# Recognition of IS1181 transposase by a nanobody

A glutamate projects from a helix of IS1181 transposase, from Streptococcus pneumoniae, and meets both an arginine and a serine of the starting nanobody. Around it lies a largely helical surface where leucines sit among polar and charged side chains.

Target sequence: MSRVRVQIMNQFHRKSHEYKAIKRYWKLIQQDSRKLSDKHFYRPTFRMHLTNKEILDKLLSYSQDLKHHYQLYQLLLFHFQNKEPEKFFELIEDNLKQVHPIFQTVFKTFLKDKENPNYSPQI

Starting nanobody: QVQLVESGGGLVQPGGSLRLSCAASRSVSNLIYVGWYRQAPGKERESVASHEFPDKINYADSVKGRFTISRDNAKNTVYLQMNSLKPEDTAVYYCTTRKVGRRGLSWGQGTQVTVSS

Folding the sequences together gives this model.
Amino acid sequence: MSRVRVQIMNQFHRKSHEYKAIKRYWKLIQQDSRKLSDKHFYRPTFRMHLTNKEILDKLLSYSQDLKHHYQLYQLLLFHFQNKEPEKFFELIEDNLKQVHPIFQTVFKTFLKDKENPNYSPQI
Amino acid sequence: QVQLVESGGGLVQPGGSLRLSCAASRSVSNLIYVGWYRQAPGKERESVASHEFPDKINYADSVKGRFTISRDNAKNTVYLQMNSLKPEDTAVYYCTTRKVGRRGLSWGQGTQVTVSS
């Protein structure tokens, strides 16, 4: 995810609202989406009262590339936590050509090692 | 390419219920978006219900409280439970999906729902 952060943030000017918002709230992008708080707090970055889920929705609206990798990451995390390796690898195979080259190397490593029943891929 | 087959349509009286089913050729848990659209004669196709991973669910205002979208990951099936049906709900209903990272929707062939006395 950290290399995806650099790629995404390079799409925006360093002083833009979008750059500052993504930088400030990057940890929300890394969290399990099922664990995000629904409590409203005032967020000076947006000048609005927002939940963490609403902040995330705004961040994902700034970049389709960010949205794609976020959704892929969350689905992989979901399948890993539920111990569903067949669905996990189906998702990797379906997305191998559409992800950043850095992820392609990681995905190829997962695909090479899927025959090993003791392997636990790091997400 | 995801293949989708709808079923469960038919003729029902006002106030009745139907459950539409959509069988998918891929794991429904890997379909980032699943949805139901409908098209009445002479009208444009409209969104009825949708579920975008992980838990973003939307309904058209005209069906809120009456219709429920759900998935059964074990059966690879998406459902639309339709209660308190009205004649205005008469339409061809289409199942739709989208894979992660794709913009286009995949569509089924549709199933007719008719609400009439």

Numbering runs sequentially along each chain and follows no antibody scheme. The structures and binding effects described here, however plausible, are computed rather than measured.

That glutamate is target Glu90, and its partners are Arg26 and Ser27 in CDR1, the first binding loop. CDR2 pairs with target Lys53 and Lys67, while CDR3 rests against target Gln71 and Leu72. Every mutation is in the binder, and each mutant is built on and compared with the current lead, the best design so far.

## Ser27→Arg + Lys99→Ser

In CDR1, Ser27 hydrogen-bonds to target Glu90 and rests against Lys87; in CDR3, Lys99 grazes target Asp94. With both altered, the binder's predicted grip loosens. No reliable binding geometry emerges, so the cause is uncertain, although arginine may be a poor neighbour for the target's positive Lys87.

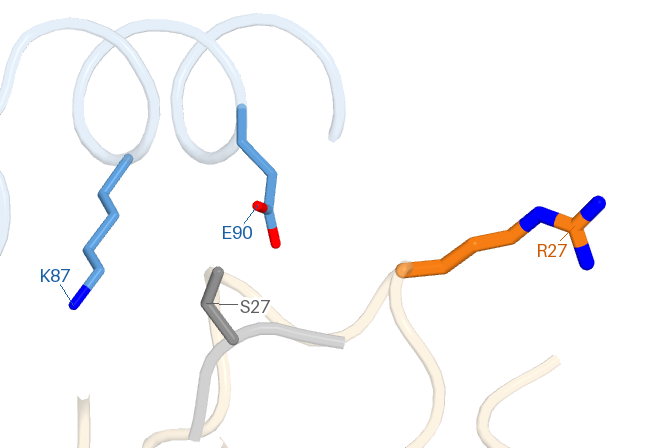
Ser27→Arg is overlaid on the earlier pose, with the old side chain gray, the new one orange, and target Lys87 and Glu90 blue. Here and below, any dashes link polar atoms that lie close in one sampled model; the text goes by what most predictions agree on, which may be fewer bonds.

## Asp55→Arg + Lys99→Arg

Asp55 in CDR2 forms a salt bridge with target Lys53, while Lys99 hardly reaches target Asp94. Grafting arginine into both positions improves the modelled grip, and this mutant becomes the current lead.

Arg55 pairs with target Asp57 while lying along Lys53 and hydrogen-bonding to its backbone. Arg99 bridges to target Asp94, and the binder's Ser27 gains a backbone bond to target Glu90. Arginine's reach and broad hydrogen-bonding tip probably suit these carboxylates, though either mutation could supply the gain.

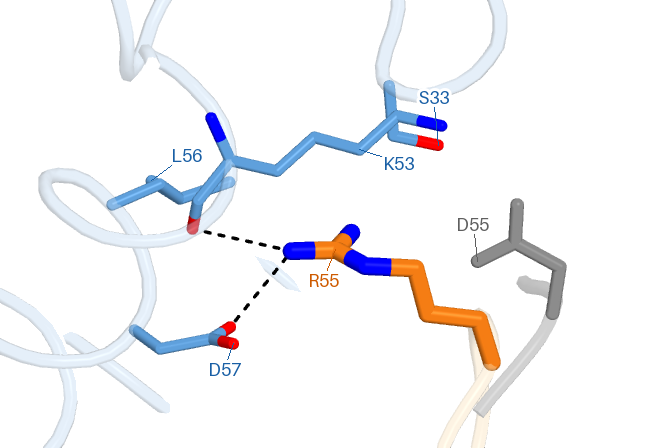
Asp55→Arg is shown with target Ser33, Lys53, Leu56 and Asp57.

## Ser29→Val + Phe53→Ile + Val100→Phe

Ser29 skims target Leu75, His79 and Lys87. Phe53 lies against target Gln71, Gln74 and Leu75, and Val100 against target Leu72 and Leu91. The prediction for this mutant is severely impaired binding, with no dependable placement. Removing a ring from CDR2 while adding one to CDR3 may spoil the fit over the leucines.

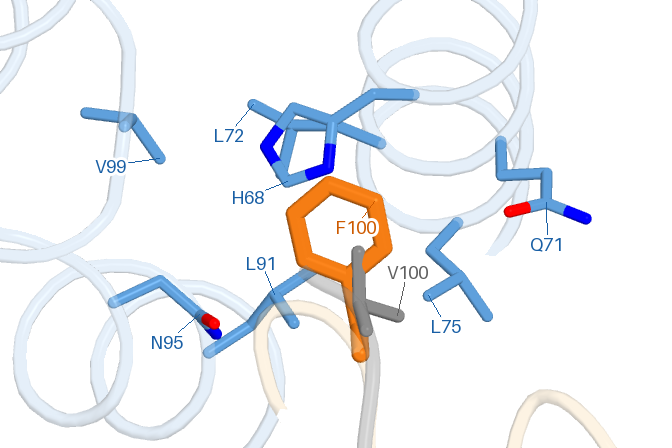
Val100→Phe is shown among target His68, Leu72, Leu75, Leu91 and Asn95.

## Asn30→Gln + Arg55→Leu

Asn30 in CDR1 hydrogen-bonds to target His79, Glu90 and the Lys87 backbone, and touches Leu91. Arg55 holds target Lys53 and Asp57. The mutant's predicted affinity is lower than the current lead's.

Gln30 keeps only the Glu90 bond, and the binder's Ser27 loses its bonds to that glutamate. Leu55 touches target Ser33 and Lys53, leaving Asp57 to the binder's Lys56. The longer amide may overshoot its partners, and leucine cannot reproduce arginine's polar contacts.

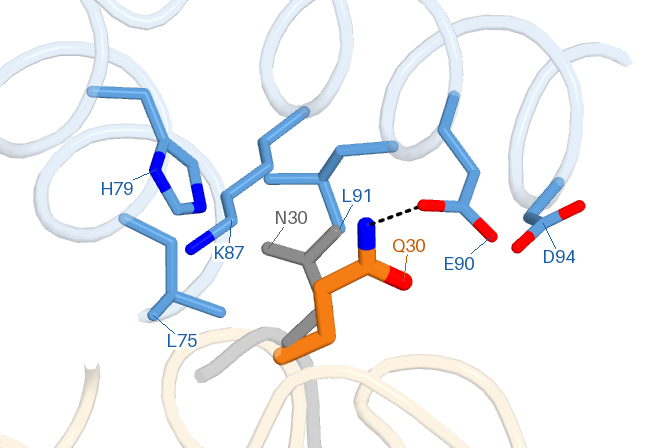
Asn30→Gln is shown with target His79, Lys87, Glu90 and Leu91.

## Ser27→Leu + Ser29→Arg + Pro54→Arg

Ser27 bonds to target Glu90, Ser29 sits near target His79 and Lys87, and Pro54 in CDR2 touches target Ser33. The mutant is expected to bind far more loosely than the current lead. Its position is unresolved, but a lost hydroxyl, extra positive charge and a less constrained CDR2 are all possible causes.

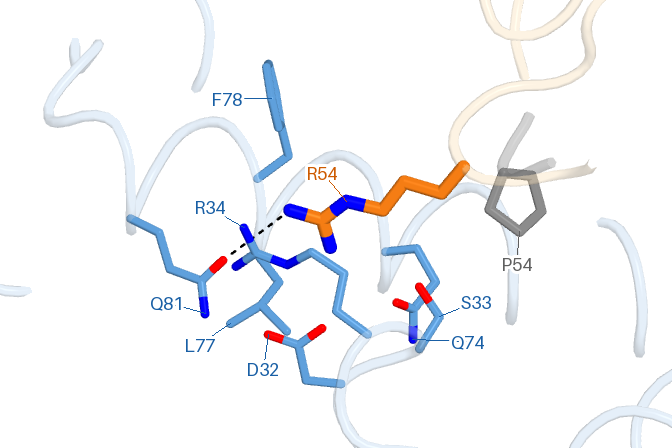
Pro54→Arg is shown with target Ser33, Arg34, Gln74 and Phe78.

## Ser27→Asp + Ser29→Val + Arg99→Thr

Ser27 holds target Glu90 through both side chain and backbone, Ser29 makes only glancing contact, and Arg99 pairs with target Asp94. Predicted binding with these mutations worsens sharply.

Asp27 gains a salt bridge to target Lys87 and Val29 meets target Phe78, but Thr99 finds no lasting partner. The binder's Asn30 also loses its bonds to target Glu90 and the Lys87 backbone. The new contacts apparently cannot repay the damage to this polar network.

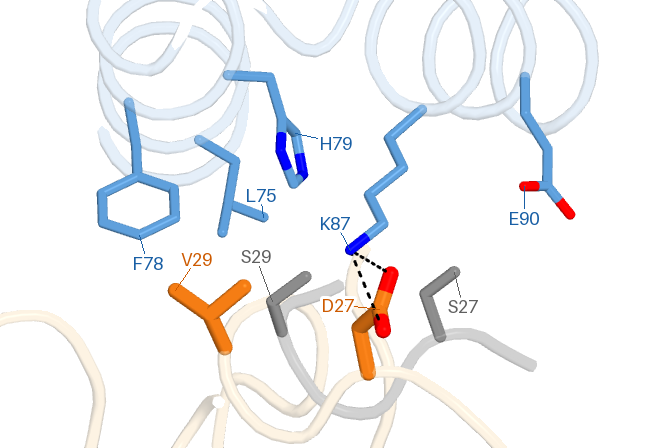
Ser27→Asp + Ser29→Val is shown with target Phe78, His79, Lys87 and Glu90.

## Ser29→Ala + Arg102→Gln

Ser29 brushes target Lys87, while Arg102 in CDR3 hydrogen-bonds to target Gln98 and the Asp94 backbone. Altering both leaves the predicted grip about as it was, and the current lead stays. Ala29 settles against Lys87, and Gln102 has no steady partner. A small gain may offset a small loss, or neither contact may matter much.

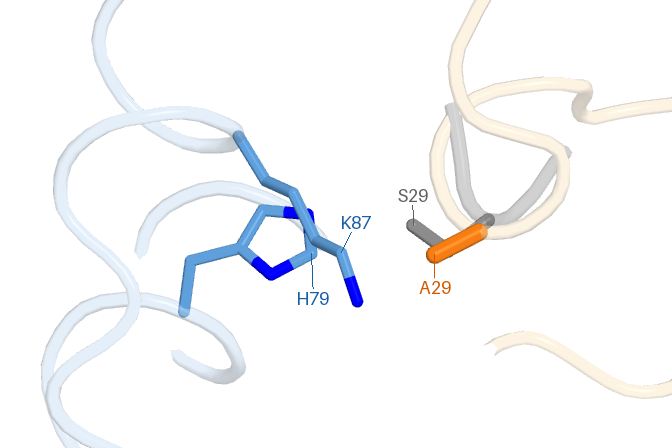
Ser29→Ala is shown beside target His79 and Lys87.

## Arg55→Asn + Arg99→His + Val100→Ile

The two arginines pair with target Asp57 and Asp94, and Val100 touches target Leu72 and Leu91. Grafting these mutations onto the current lead loosens its modelled grip. Asn55 and His99 make only faint contact, while Ile100 spreads over target Gln71, Leu72 and Leu75. The shorter, largely neutral replacements for arginine form no salt bridges, which plausibly contributes to the decline.

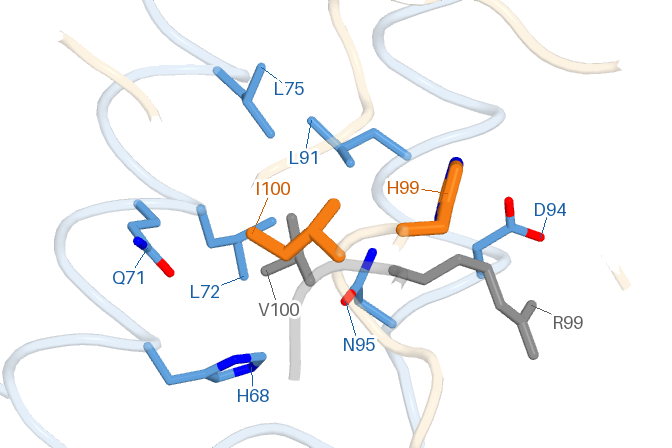
Arg99→His + Val100→Ile is shown with target Gln71, Leu72, Leu75 and Asp94.

## Asn30→Ser + Ile32→Tyr + Arg99→Tyr

Asn30 links target His79, Lys87 and Glu90. Ile32 in CDR1 covers target Gln71 and Leu75, and Arg99 pairs with target Asp94. The model gives greatly impaired binding and no trustworthy arrangement of the complex. Serine may be too short to replace the amide, and the tyrosines may crowd the interface.

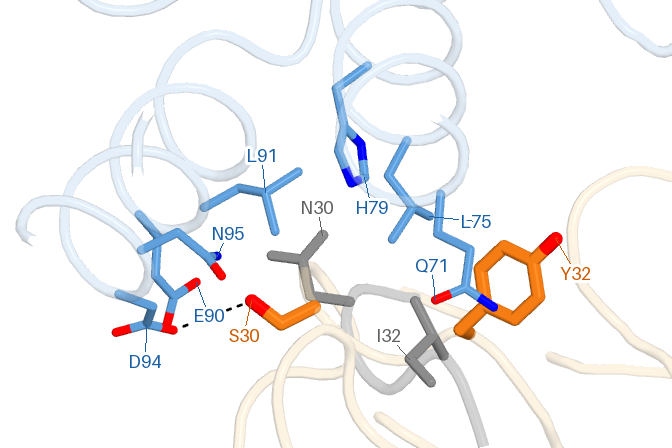
Asn30→Ser + Ile32→Tyr is shown with target Gln71, Leu75, His79 and Glu90.

## Ser29→Ile + Val100→Gly + Arg103→Asn

Ser29 is scarcely engaged, Val100 rests on target Leu72 and Leu91, and Arg103 in CDR3 has no stable contact. Computed affinity is higher than the current lead's, and all three mutations are carried forward.

Ile29 lies against target Phe78 and His79. Gly100 and Asn103 touch the target only lightly, while the binder's Arg26 and Arg99 close in on target Asp94. Isoleucine probably supplies useful nonpolar surface against the rings, and glycine may let CDR3 settle, but their shares cannot be separated.

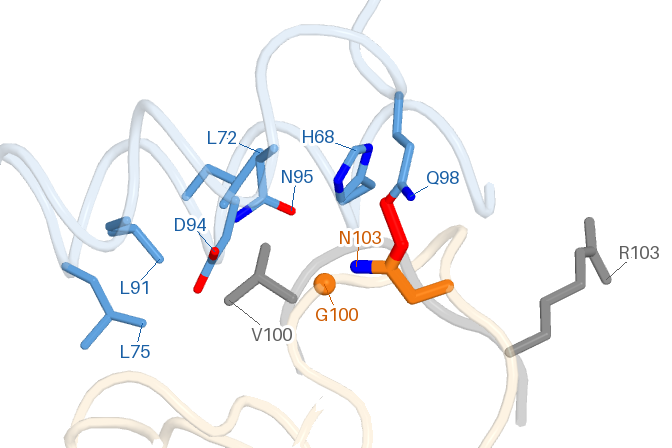
Val100→Gly + Arg103→Asn is shown with target His68, Leu72, Leu91, Asp94, Asn95 and Gln98.

## Arg26→Tyr + Asn30→Asp + Phe53→Arg

Arg26 pairs with target Asp94, Asn30 bonds to target His79 and Glu90, and Phe53 covers target Gln71, Gln74 and Leu75. These alterations greatly loosen the predicted grip, leaving no credible placement. Aspartate cannot donate asparagine's side-chain hydrogen bonds and may repel Glu90, though the loss of Arg26's charge or Phe53's ring could matter as much.

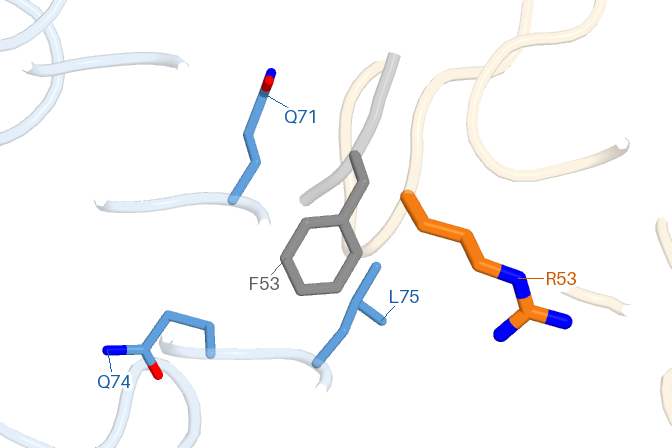
Phe53→Arg is overlaid on the earlier pose beside target Gln71, Gln74 and Leu75.

## Ser27→Asp + Phe53→Lys

Ser27 bonds to target Glu90, and Phe53 lies along the helix bearing target Gln71 and Leu75. Adding these mutations to the current lead weakens its modelled grip severely. No new contacts can be assigned with confidence. An acid beside Glu90 and a charge beside Leu75 are both plausible liabilities.

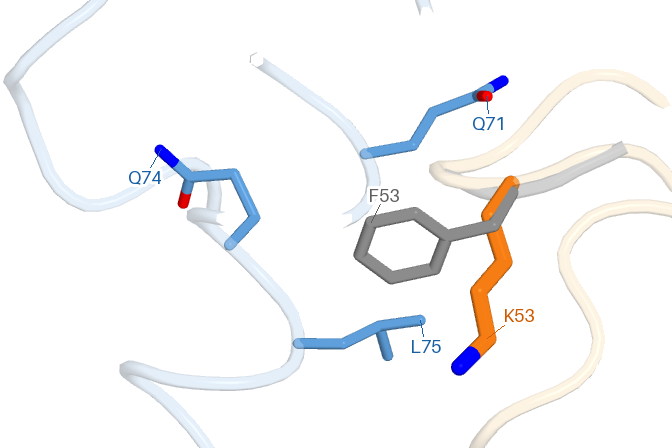
Phe53→Lys is overlaid on the earlier pose beside target Gln71, Gln74 and Leu75.

## Arg26→Lys + Gly101→Asp

Arg26 touches target Glu90 and pairs with Asp94, while Gly101 in CDR3 grazes target His68. The prediction is essentially unaltered binding, and neither mutation is kept. Lys26 reproduces arginine's contacts, suggesting that either positive side chain serves here. Asp101 leans on His68, which may offset the loss of the bridge between the binder's Arg99 and target Asp94.

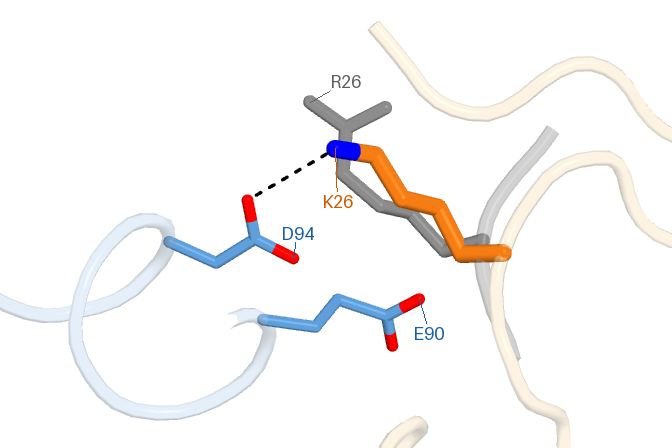
Arg26→Lys is shown with target Glu90 and Asp94.

## Asn30→Asp + Glu52→Gln + Arg102→Lys

Asn30 bonds to target His79, Lys87 and Glu90. Glu52 in CDR2 pairs with target Lys67 and bonds to Gln71, and Arg102 now pairs with target Asp65. Predicted affinity is far lower than the current lead's, with no settled geometry. Aspartate may again conflict with Glu90, while neutral glutamine cannot form the salt bridge to Lys67.

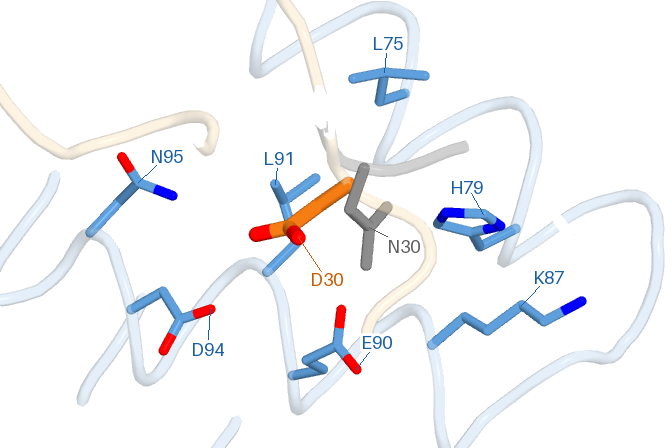
Asn30→Asp is overlaid on the earlier pose among target His79, Lys87, Glu90 and Leu91.

## Ile29→Ser + Arg55→Asp + Gly100→Val

These mutations restore starting residues. Ile29 touches target Phe78 and His79, Arg55 pairs with target Asp57, and Gly100 skims target His68 and Asn95. The mutant is expected to bind more loosely than the current lead.

Ser29 loses the close contact with the rings, Asp55 returns to target Lys53, and Val100 meets target Gln71 and Leu72. The binder's Arg26 also loses its packing against target Glu90 and Asp94. The result supports the three replaced residues as a group.

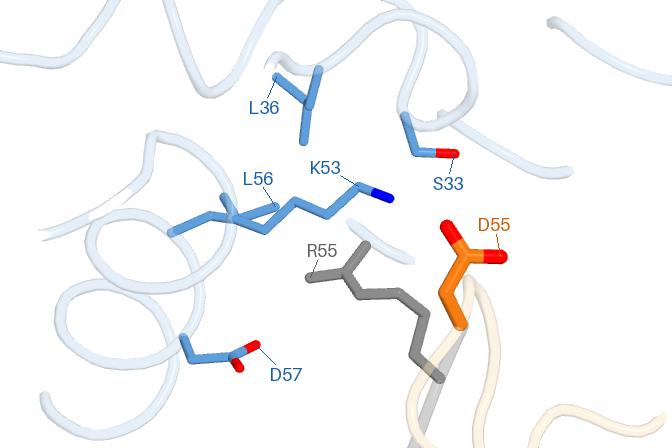
Arg55→Asp is shown with target Ser33, Lys53 and Asp57.

## Leu31→Ala + Ile32→Val

In CDR1, Leu31 has no persistent target contact, and Ile32 touches target Gln71 and Leu75. Predicted binding with the smaller pair improves, and the mutant becomes the current lead.

Ala31 remains unengaged, Val32 keeps the Gln71 contact, and the binder's Arg99 gains a salt bridge to target Glu90. Trimming CDR1 may help the loops seat together, since the direct contacts do not explain the gain.

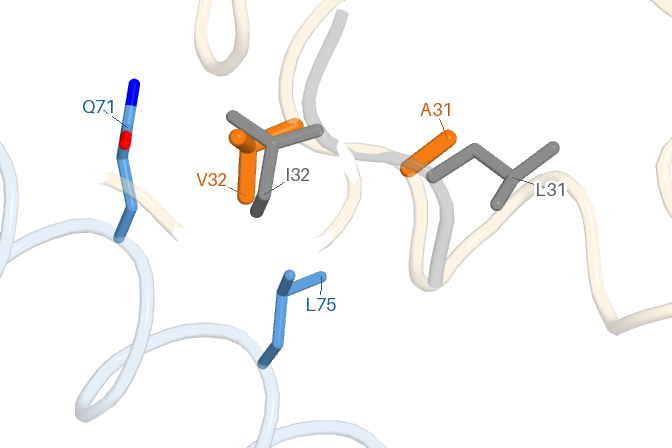
Leu31→Ala + Ile32→Val is shown with target Gln71 and Leu75.

## Pro54→Ile + Gly101→Val

Pro54 now rests against target Leu60 and Tyr70, and the Gly101 backbone bonds to target His68. With both altered, the predicted grip is greatly loosened.

Ile54 shifts to target Gln74, while Val101 makes extensive contact around target His68, Leu72, Asn95 and Gln98. Elsewhere, the binder's Arg26 and Ser27 lose contacts with target Glu90, and Glu52 sits less closely against target Lys67. Replacing residues that shape the loops may displace the binder, so a locally richer interface need not be a better one.

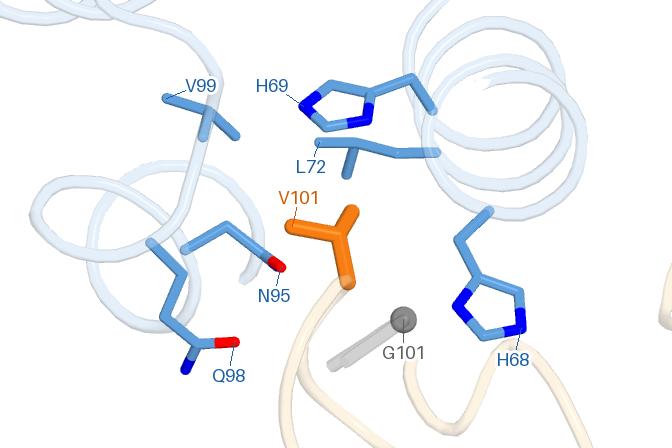
Gly101→Val is shown with target His68, His69, Leu72, Asn95, Gln98 and Val99.

## Lys56→Asn + Ile57→Thr + Gly104→Glu

Lys56 and Ile57 in CDR2 and Gly104 in CDR3 all lack steady target contacts. Grafting these mutations onto the current lead improves its modelled grip, and they are kept.

The new side chains also find no partners. However, the binder's Arg98 and Asn103 now engage target His68, and Arg102 trades target Asp65 for the Asp94 backbone. The effect is presumably indirect, through loop shape or overall charge.

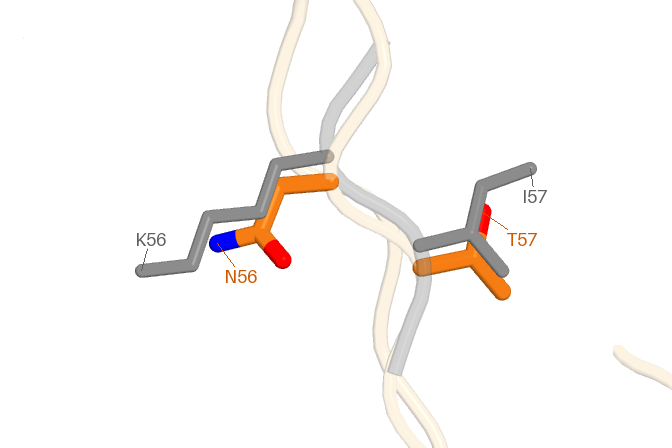
Lys56→Asn + Ile57→Thr is shown with no target residue near enough to draw.

## What the target asks of a binder

This last mutant is the best overall and is predicted to bind far better than the starting nanobody. It carries Ser29→Ile + Leu31→Ala + Ile32→Val + Asp55→Arg + Lys56→Asn + Ile57→Thr + Lys99→Arg + Val100→Gly + Arg103→Asn + Gly104→Glu.

Final sequence: QVQLVESGGGLVQPGGSLRLSCAASRSVINAVYVGWYRQAPGKERESVASHEFPRNTNYADSVKGRFTISRDNAKNTVYLQMNSLKPEDTAVYYCTTRRGGRNELSWGQGTQVTVSS

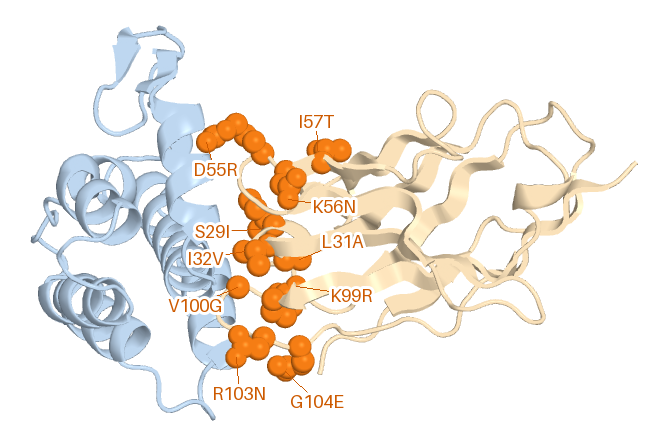
The whole final complex is shown with the target pale blue, the binder pale orange, and side chains that differ from the start as orange spheres.

In CDR1, the predictions favor a positive residue at 26 facing target Glu93 and Asp94, with the short, neutral Ser27 and Asn30 hydrogen-bonding to target Glu90. Nonpolar Ile29 suits target Phe78 and His79, and compact residues are favored as a pair at binder positions 31 and 32.

In CDR2, they favor Glu52 opposite target Lys67, the Phe53 ring along target Tyr70, Gln71 and Gln74, Pro54 against target Leu60 and Tyr70, and Arg55 reaching target Asp57. In CDR3, they favor Arg99 between target Glu90 and Asp94, followed by glycines whose backbones bond to target Asn95 and Gln98, with Arg98 and Asn103 meeting target His68.

They disfavor combinations that put acids at binder positions 27 or 30, remove the ring at 53 or the proline at 54, shorten the arginines at 55 and 99, or add hydrophobic bulk at 100 or 101. Because every mutant combines mutations, these preferences are better supported as a pattern than position by position.